A leucine, set beside a phenylalanine on a loop, is the most distinctive residue of the site examined here on 6-carboxytetrahydropterin synthase from *Buchnera aphidicola*. The binder was a nanobody, numbered sequentially along its chain. All structures and changes in binding came from computational prediction, and none was measured experimentally.

Target sequence: MSTTLFRNFRFEAAHKLPYVKKEHKCYFLHGHSFLVRIYVKGKINEETGMVIDYDEIDNAFKPIRLQLNHSYLNVIKGLENPTVEILSRWIWKKLKPRLNALYLVKINETFESGCIYKE

Starting nanobody: EVQLVESGGGLVRAGGSLRLSCAASLRGFSFNSIIMGWFRQDPGKEREFVAAILWSVGVTSYPDSVKGRFTISKDNARNAVYLQMNNLKPEDTAVYYCAVLNMALSRHGEYQYWGQGTQVTVSS

Folding the sequences together gives this model.
């Protein structure tokens, strides 16, 4: 039996999508407020009543958020083509070594749309 | 309240230069969340992207039609952006608009705030 916890984070970043048509609005510099939901999964510790302290999630994501927030994504190694799909995978790969219980990364680029990534 | 006031437009001969200014009053906004841009509109055509600058780190973007001739820059002390327009051509004739994209409020990457525009006319 396992339980899933989550924490929400937000960052703002500018980017360009260099492989869309030049007429596409995303070809040129633009930006978003991204909502990131980090899911962890595990068994409830019967002594504490917790799967994991949410501070562990916060501490693991903090350096990633600091790198992304108020940045131009395209200059970050691995984000040269920063679609929400590639960004979600990049966050997973950066976060997984810091957070072994990581289950799933969800990113909303807008309220209506986003990406769910897990390995 | 957001106010964007463009200035510096006018009449210039082909090959000449102009410098447009946009004074921004962005009360309540964090400039770290701001992209500022220039757009232009020919009579009878859709608005065309001309230049943008990410305020936080100074990264710029231009279409091929103006790259190498136009330069966007910012002045942190004056909360202003400029468009230096060199080697002007008759096809650069348009109304030029200053615009702001606040990334904290952006839903679809659209510029949310616009100035009234300044006319640039390039004669042969």
């Amino acid at each position: 039996m396992s339980t899933t916890l989550f924490r929400n984070f937000r960052f703002e970043a500018a980017h360009k999508l260099p492989y869309v048509k030049k007429e596409h609005k995303c070809y040129f510099l633009h930006g978003h407020s991204f909502l990131v939901r980090i899911y962890v999964k595990g068994k409830i510790n019967e002594e504490t009543g917790m799967v994991i302290d949410y501070d562990e999630i916060d501490n693991a994501f903090k350096p990633i958020r600091l790198q992304l927030n108020h940045s131009y994504l395209n200059v970050i190694k691995g984000l040269e083509n920063p679609t929400v799909e590639i960004l979600s995978r990049w966050i997973w790969k950066k976060l997984k070594p810091r957070l072994n219980a990581l289950y799933l990364v969800k990113i909303n680029e807008t309220f209506e749309s986003g990406c769910i990534y897990k390995e | 309240e957001v106010q964007l006031v463009e200035s510096g437009g006018g009449l210039v001969r082909a090959g000449g230069s102009l410098r447009l200014s946009c004074a921004a009053s962005l009360r309540g906004f964090s400039f770290n969340s701001i992209i500022m841009g220039w757009f232009r509109q020919d009579p009878g055509k859709e608005r065309e992207f001309v230049a943008a600058i990410l305020w936080s780190v100074g990264v710029t973007s231009y279409p091929d039609s103006v790259k190498g001739r136009f330069t966007i820059s910012k002045d942190n002390a004056r909360n202003a952006v400029y468009l230096q327009m060199n080697n002007l051509k008759p096809e650069d004739t348009a109304v030029y608009y200053c615009a702001v994209l606040n990334m904290a409020l952006s839903r679809h990457g659209e510029y949310q705030y616009w100035g009234q525009g300044t006319q640039v006319t390039v004669s042969s």

In the starting model, the nanobody's CDR3 lay along the target strands bearing Glu12 and Gly31. CDR1, CDR2 and the framework met the loops carrying target Phe28, Leu29, His70 and Tyr72. Each design was compared with its parent, the best sequence up to that point.

## Design 1: V59M + M103E

The calculation strongly disfavored V59M + M103E. In CDR2, Met59 kept the valine's contact with target Tyr72 and added Leu29. In CDR3, Glu103 retained the backbone hydrogen bond to target Ser33 but no longer packed against Ala14. A carboxylate beside target Glu12 was plausibly repulsive, although neither substitution was tested alone.

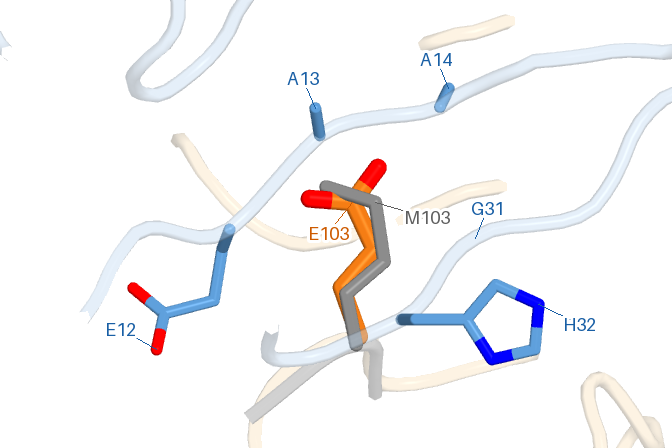
M103E near target Glu12, Ala13, Ala14 and Gly31, with the old side chain gray, the new one orange and target residues blue. In every panel, a dashed line is a polar contact in that particular model; the text counts only contacts that most of the models share.

## Design 2: Y111R

Y111R was inferior by the score. In CDR3, Tyr111 had only grazed target Leu29, and arginine found no stable partner. Binder His108 lost its backbone hydrogen bond to target Lys25, suggesting an indirect effect on the loop.

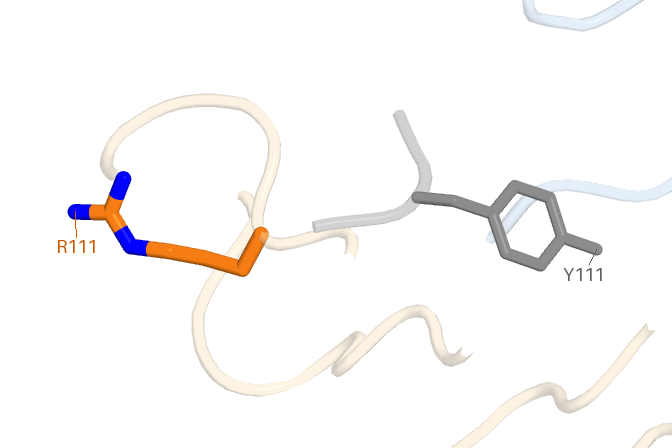
Y111R, with the old binder laid onto the new pose and no target residue close enough to draw.

## Design 3: M103H

Predicted affinity decreased with M103H. Like glutamate, histidine preserved the backbone bond to target Ser33 but gave up Ala14, this time while gaining His32. A flexible, nonpolar methionine probably fitted these strands better than either polar replacement.

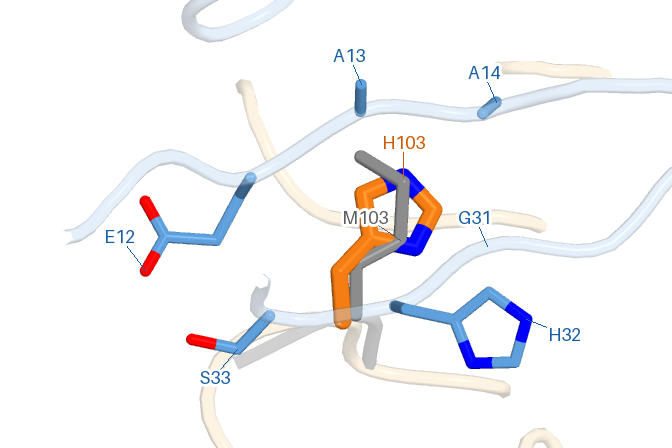
M103H among target Glu12, Ala13, Ala14, Gly31, His32 and Ser33.

## Design 4: N32L

The calculation favored N32L, which became the parent. This CDR1 position packed against target His70 both before and after, so a nonpolar side chain apparently suited the imidazole ring better than an amide did. The gain came despite the loss of binder Ser56's hydrogen bond to the His70 backbone.

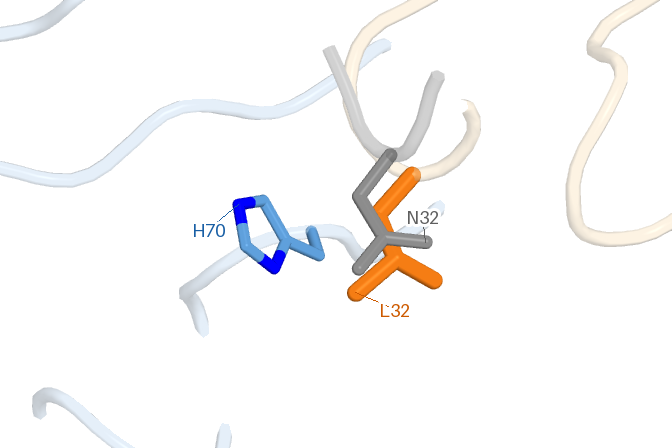
N32L beside target His70.

## Design 5: A52G + L101F

With A52G + L101F, predicted affinity fell sharply. Removing the methyl group at CDR2 position 52 left little contact with target Leu29. In CDR3, Phe101 packed against target His30 and Gly31, where leucine had only brushed Gly31. Binder Thr60 and Ser61 lost their hydrogen bonds to target Lys16 and Leu29, respectively. Either the smaller residue or the bulkier one could have unsettled the interface.

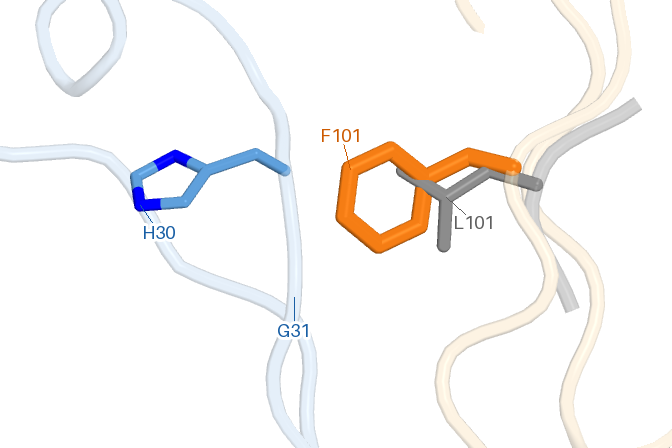
L101F beside target His30 and Gly31.

## Design 6: S61I

S61I was far inferior by the score. The CDR2 serine had both packed against target Leu29 and hydrogen-bonded to its backbone. Isoleucine kept the packing and reached target Lys16, but had no hydroxyl to make the bond. Nearby, binder Thr60 lost its bond to Lys16, and framework Pro63 left target Phe28.

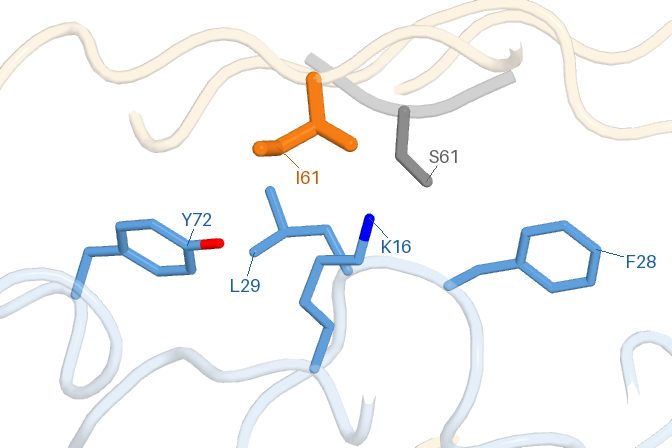
S61I among target Lys16, Phe28, Leu29 and Tyr72.

## Design 7: V59D

V59D lowered predicted affinity. Aspartate still lay against target Tyr72, but a carboxylate is generally a poorer partner than valine for an aromatic ring and is costly to desolvate. The neighboring hydrogen bonds from binder Thr60 and Ser61 also disappeared.

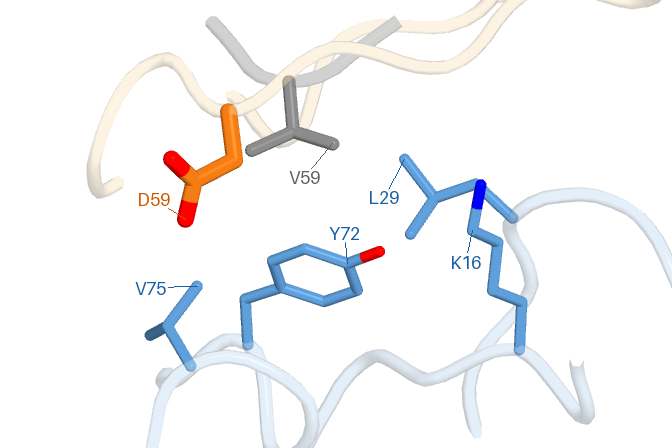
V59D near target Lys16, Leu29, Tyr72 and Val75.

## Design 8: S61V

The calculation disfavored S61V, though less severely than S61I. Valine likewise packed against target Leu29 without bonding to its backbone, and framework Asp64 lost its salt bridge to target Lys22. Together, the two designs suggested that this position needed a small hydrogen-bonding side chain, with extra bulk adding to the cost.

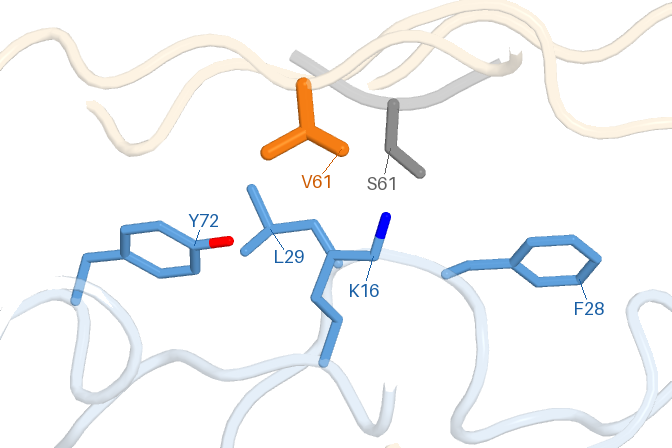
S61V among target Lys16, Phe28, Leu29 and Tyr72.

## Design 9: I35T

A large decrease in predicted affinity followed I35T. The CDR1 isoleucine had packed against target Leu29 and His30, whereas threonine only skimmed Ala14 and Leu29. Both residues are β-branched, so the loss probably reflected threonine's smaller size and greater polarity at a nonpolar contact.

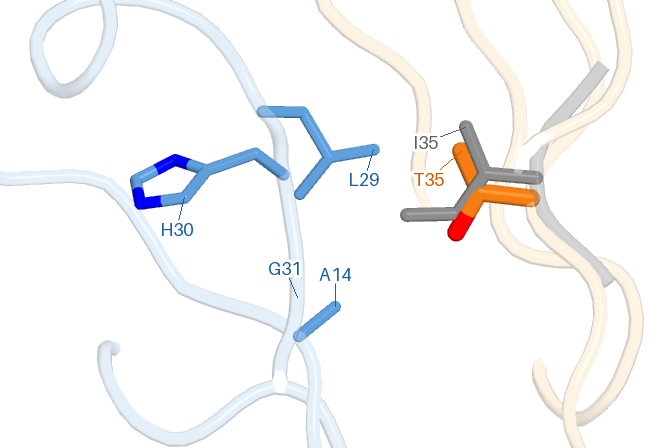
I35T near target Ala14, Leu29, His30 and Gly31.

## Design 10: R107S

R107S left the score essentially unchanged and was not retained. Arginine and serine each made only glancing contacts around target Glu109 and Thr110. The positive charge at this CDR3 position appeared to contribute little, despite the nearby glutamate.

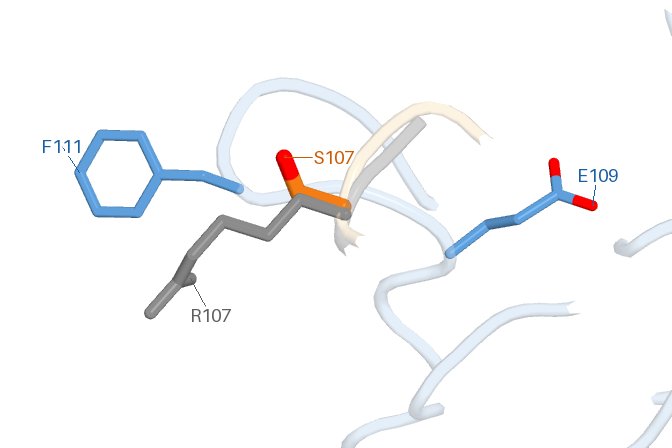
R107S near target Glu109 and Phe111.

## Design 11: S33I

S33I was superior by the score and was carried forward with N32L. In CDR1, a hydrogen bond to target Glu12 gave way to packing against the same residue, and binder Met103 regained a Glu12 contact lost in Design 4. Glutamate has methylene groups as well as a charge, and covering them may have been worth more than the serine's bond.

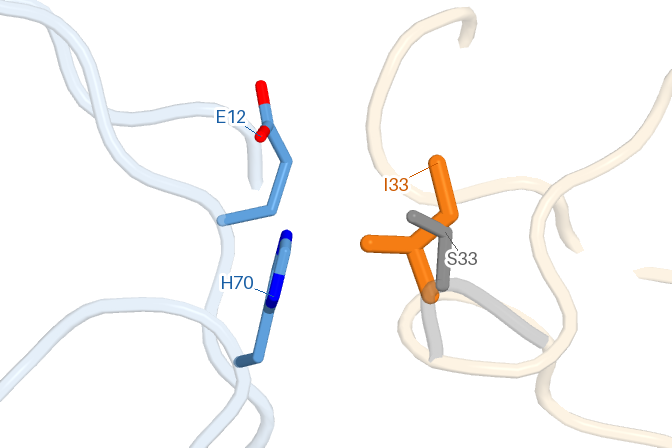
S33I near target Glu12 and His70.

## Design 12: A104R

Predicted affinity held steady with A104R, and the parent was kept. Alanine at this CDR3 position had packed against target Glu12, and arginine added a salt bridge to it. The cost of desolvating and ordering a long, charged side chain may have offset the attraction.

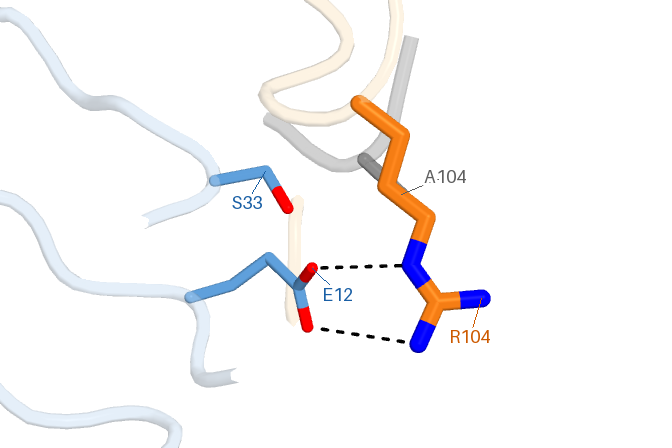
A104R near target Glu12 and Ser33.

## Design 13: I53M + H108I

The calculation was indifferent to I53M + H108I, so neither was adopted. CDR2 position 53 remained in marginal contact with target Leu29. In CDR3, Ile108 lost the backbone hydrogen bond to target Lys25 and made only light contacts in its place. That bond seemed dispensable here, unless the two substitutions had opposing effects.

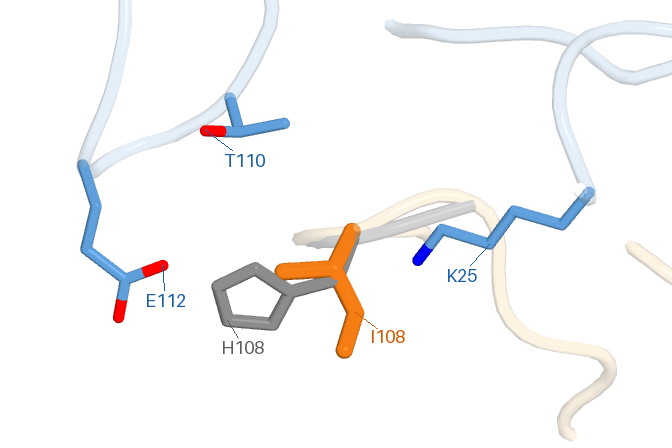
H108I near target Lys25, Thr110 and Glu112.

## Design 14: L32E

L32E was inferior to the parent by the score. Glutamate kept the packing against target His70 and even added a hydrogen bond to it. Leucine had now outperformed both asparagine and glutamate, which supported the inference that nonpolar contact mattered more here than polar bonding.

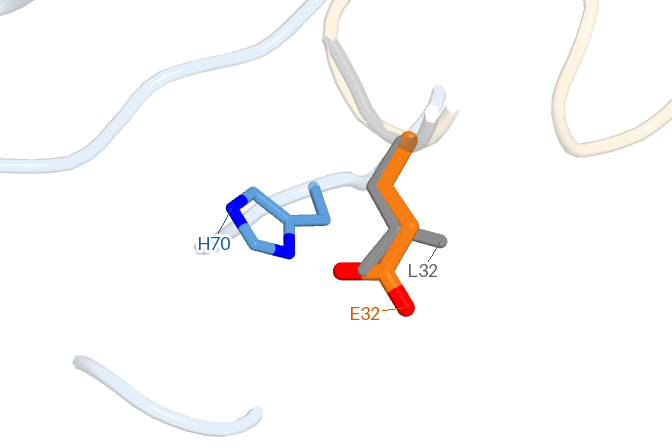
L32E beside target His70.

## Design 15: V57L + A104R

Predicted affinity increased with V57L + A104R, and both entered the parent. Val57 in CDR2 had made no persistent contact, whereas the longer leucine reached target Ser71. Arg104 again formed a salt bridge with target Glu12, and now also packed against Arg10, bringing like charges close together. Because A104R alone had been neutral in the same parent, V57L was the likelier source of the gain, although the two may have cooperated.

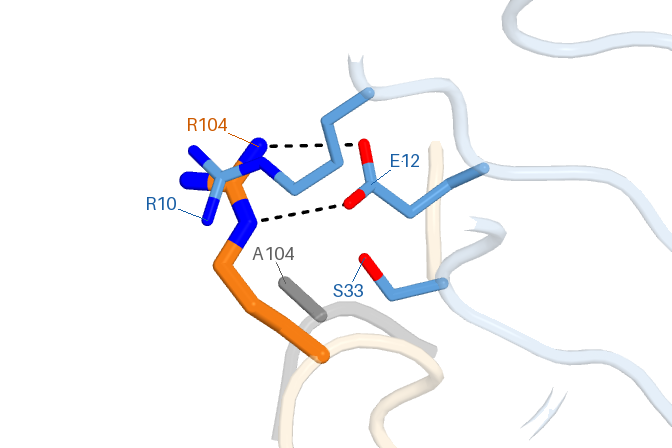
A104R near target Arg10, Glu12 and Ser33.

## Design 16: Y111L

Y111L was heavily disfavored by the calculation. Leucine packed against target Phe28, a fuller contact than the tyrosine had made with Leu29, yet binder Met103 lost its backbone hydrogen bond to target Ser33. The direct contacts of position 111 explained neither this result nor that of Y111R. The tyrosine may instead have supported the conformation of CDR3.

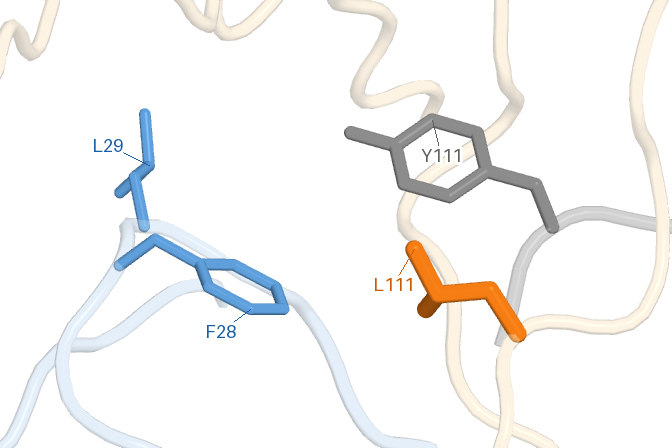
Y111L near target Phe28 and Leu29.

## What the predictions favored

The best sequence was Design 15, carrying N32L + S33I + V57L + A104R. It was far superior to the starting nanobody by the score, and its interface was predicted with confidence.

Final nanobody: EVQLVESGGGLVRAGGSLRLSCAASLRGFSFLIIIMGWFRQDPGKEREFVAAILWSLGVTSYPDSVKGRFTISKDNARNAVYLQMNNLKPEDTAVYYCAVLNMRLSRHGEYQYWGQGTQVTVSS

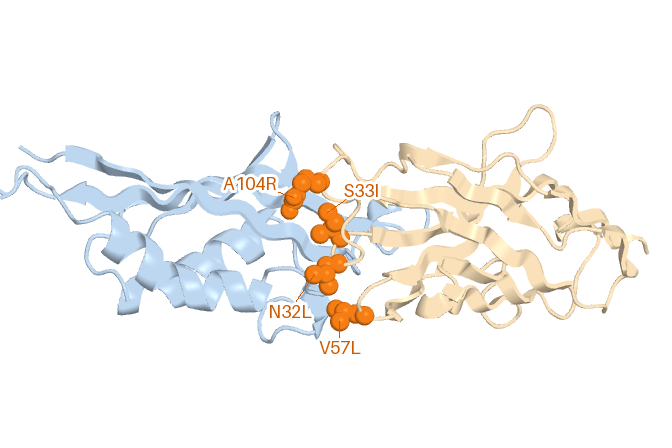
The final complex, with the target pale blue, the binder pale orange and the side chains that differ from the start as orange spheres.

The predictions favored preserving a close fit around target Phe28 and Leu29. Binder Ile35 supplied nonpolar bulk, the small Ser61 hydrogen-bonded to the Leu29 backbone, and framework Phe49 and Pro63 packed against Phe28. Along the target strands, they favored a flexible, nonpolar Met103 with its backbone bonded to target Ser33. Tyr111 was best retained, despite its marginal contact.

Gains in predicted affinity accompanied aliphatic side chains placed against polar target residues: Leu32 on His70, Ile33 on Glu12 and, less certainly, Leu57 on Ser71. Arginine was tolerated at position 104 and dispensable at 107. The calculation argued against acidic residues at binder positions 32 and 59, polar replacements at 35 and 103, and branched nonpolar residues at 61. An added hydrogen bond or salt bridge was not by itself enough to raise predicted affinity.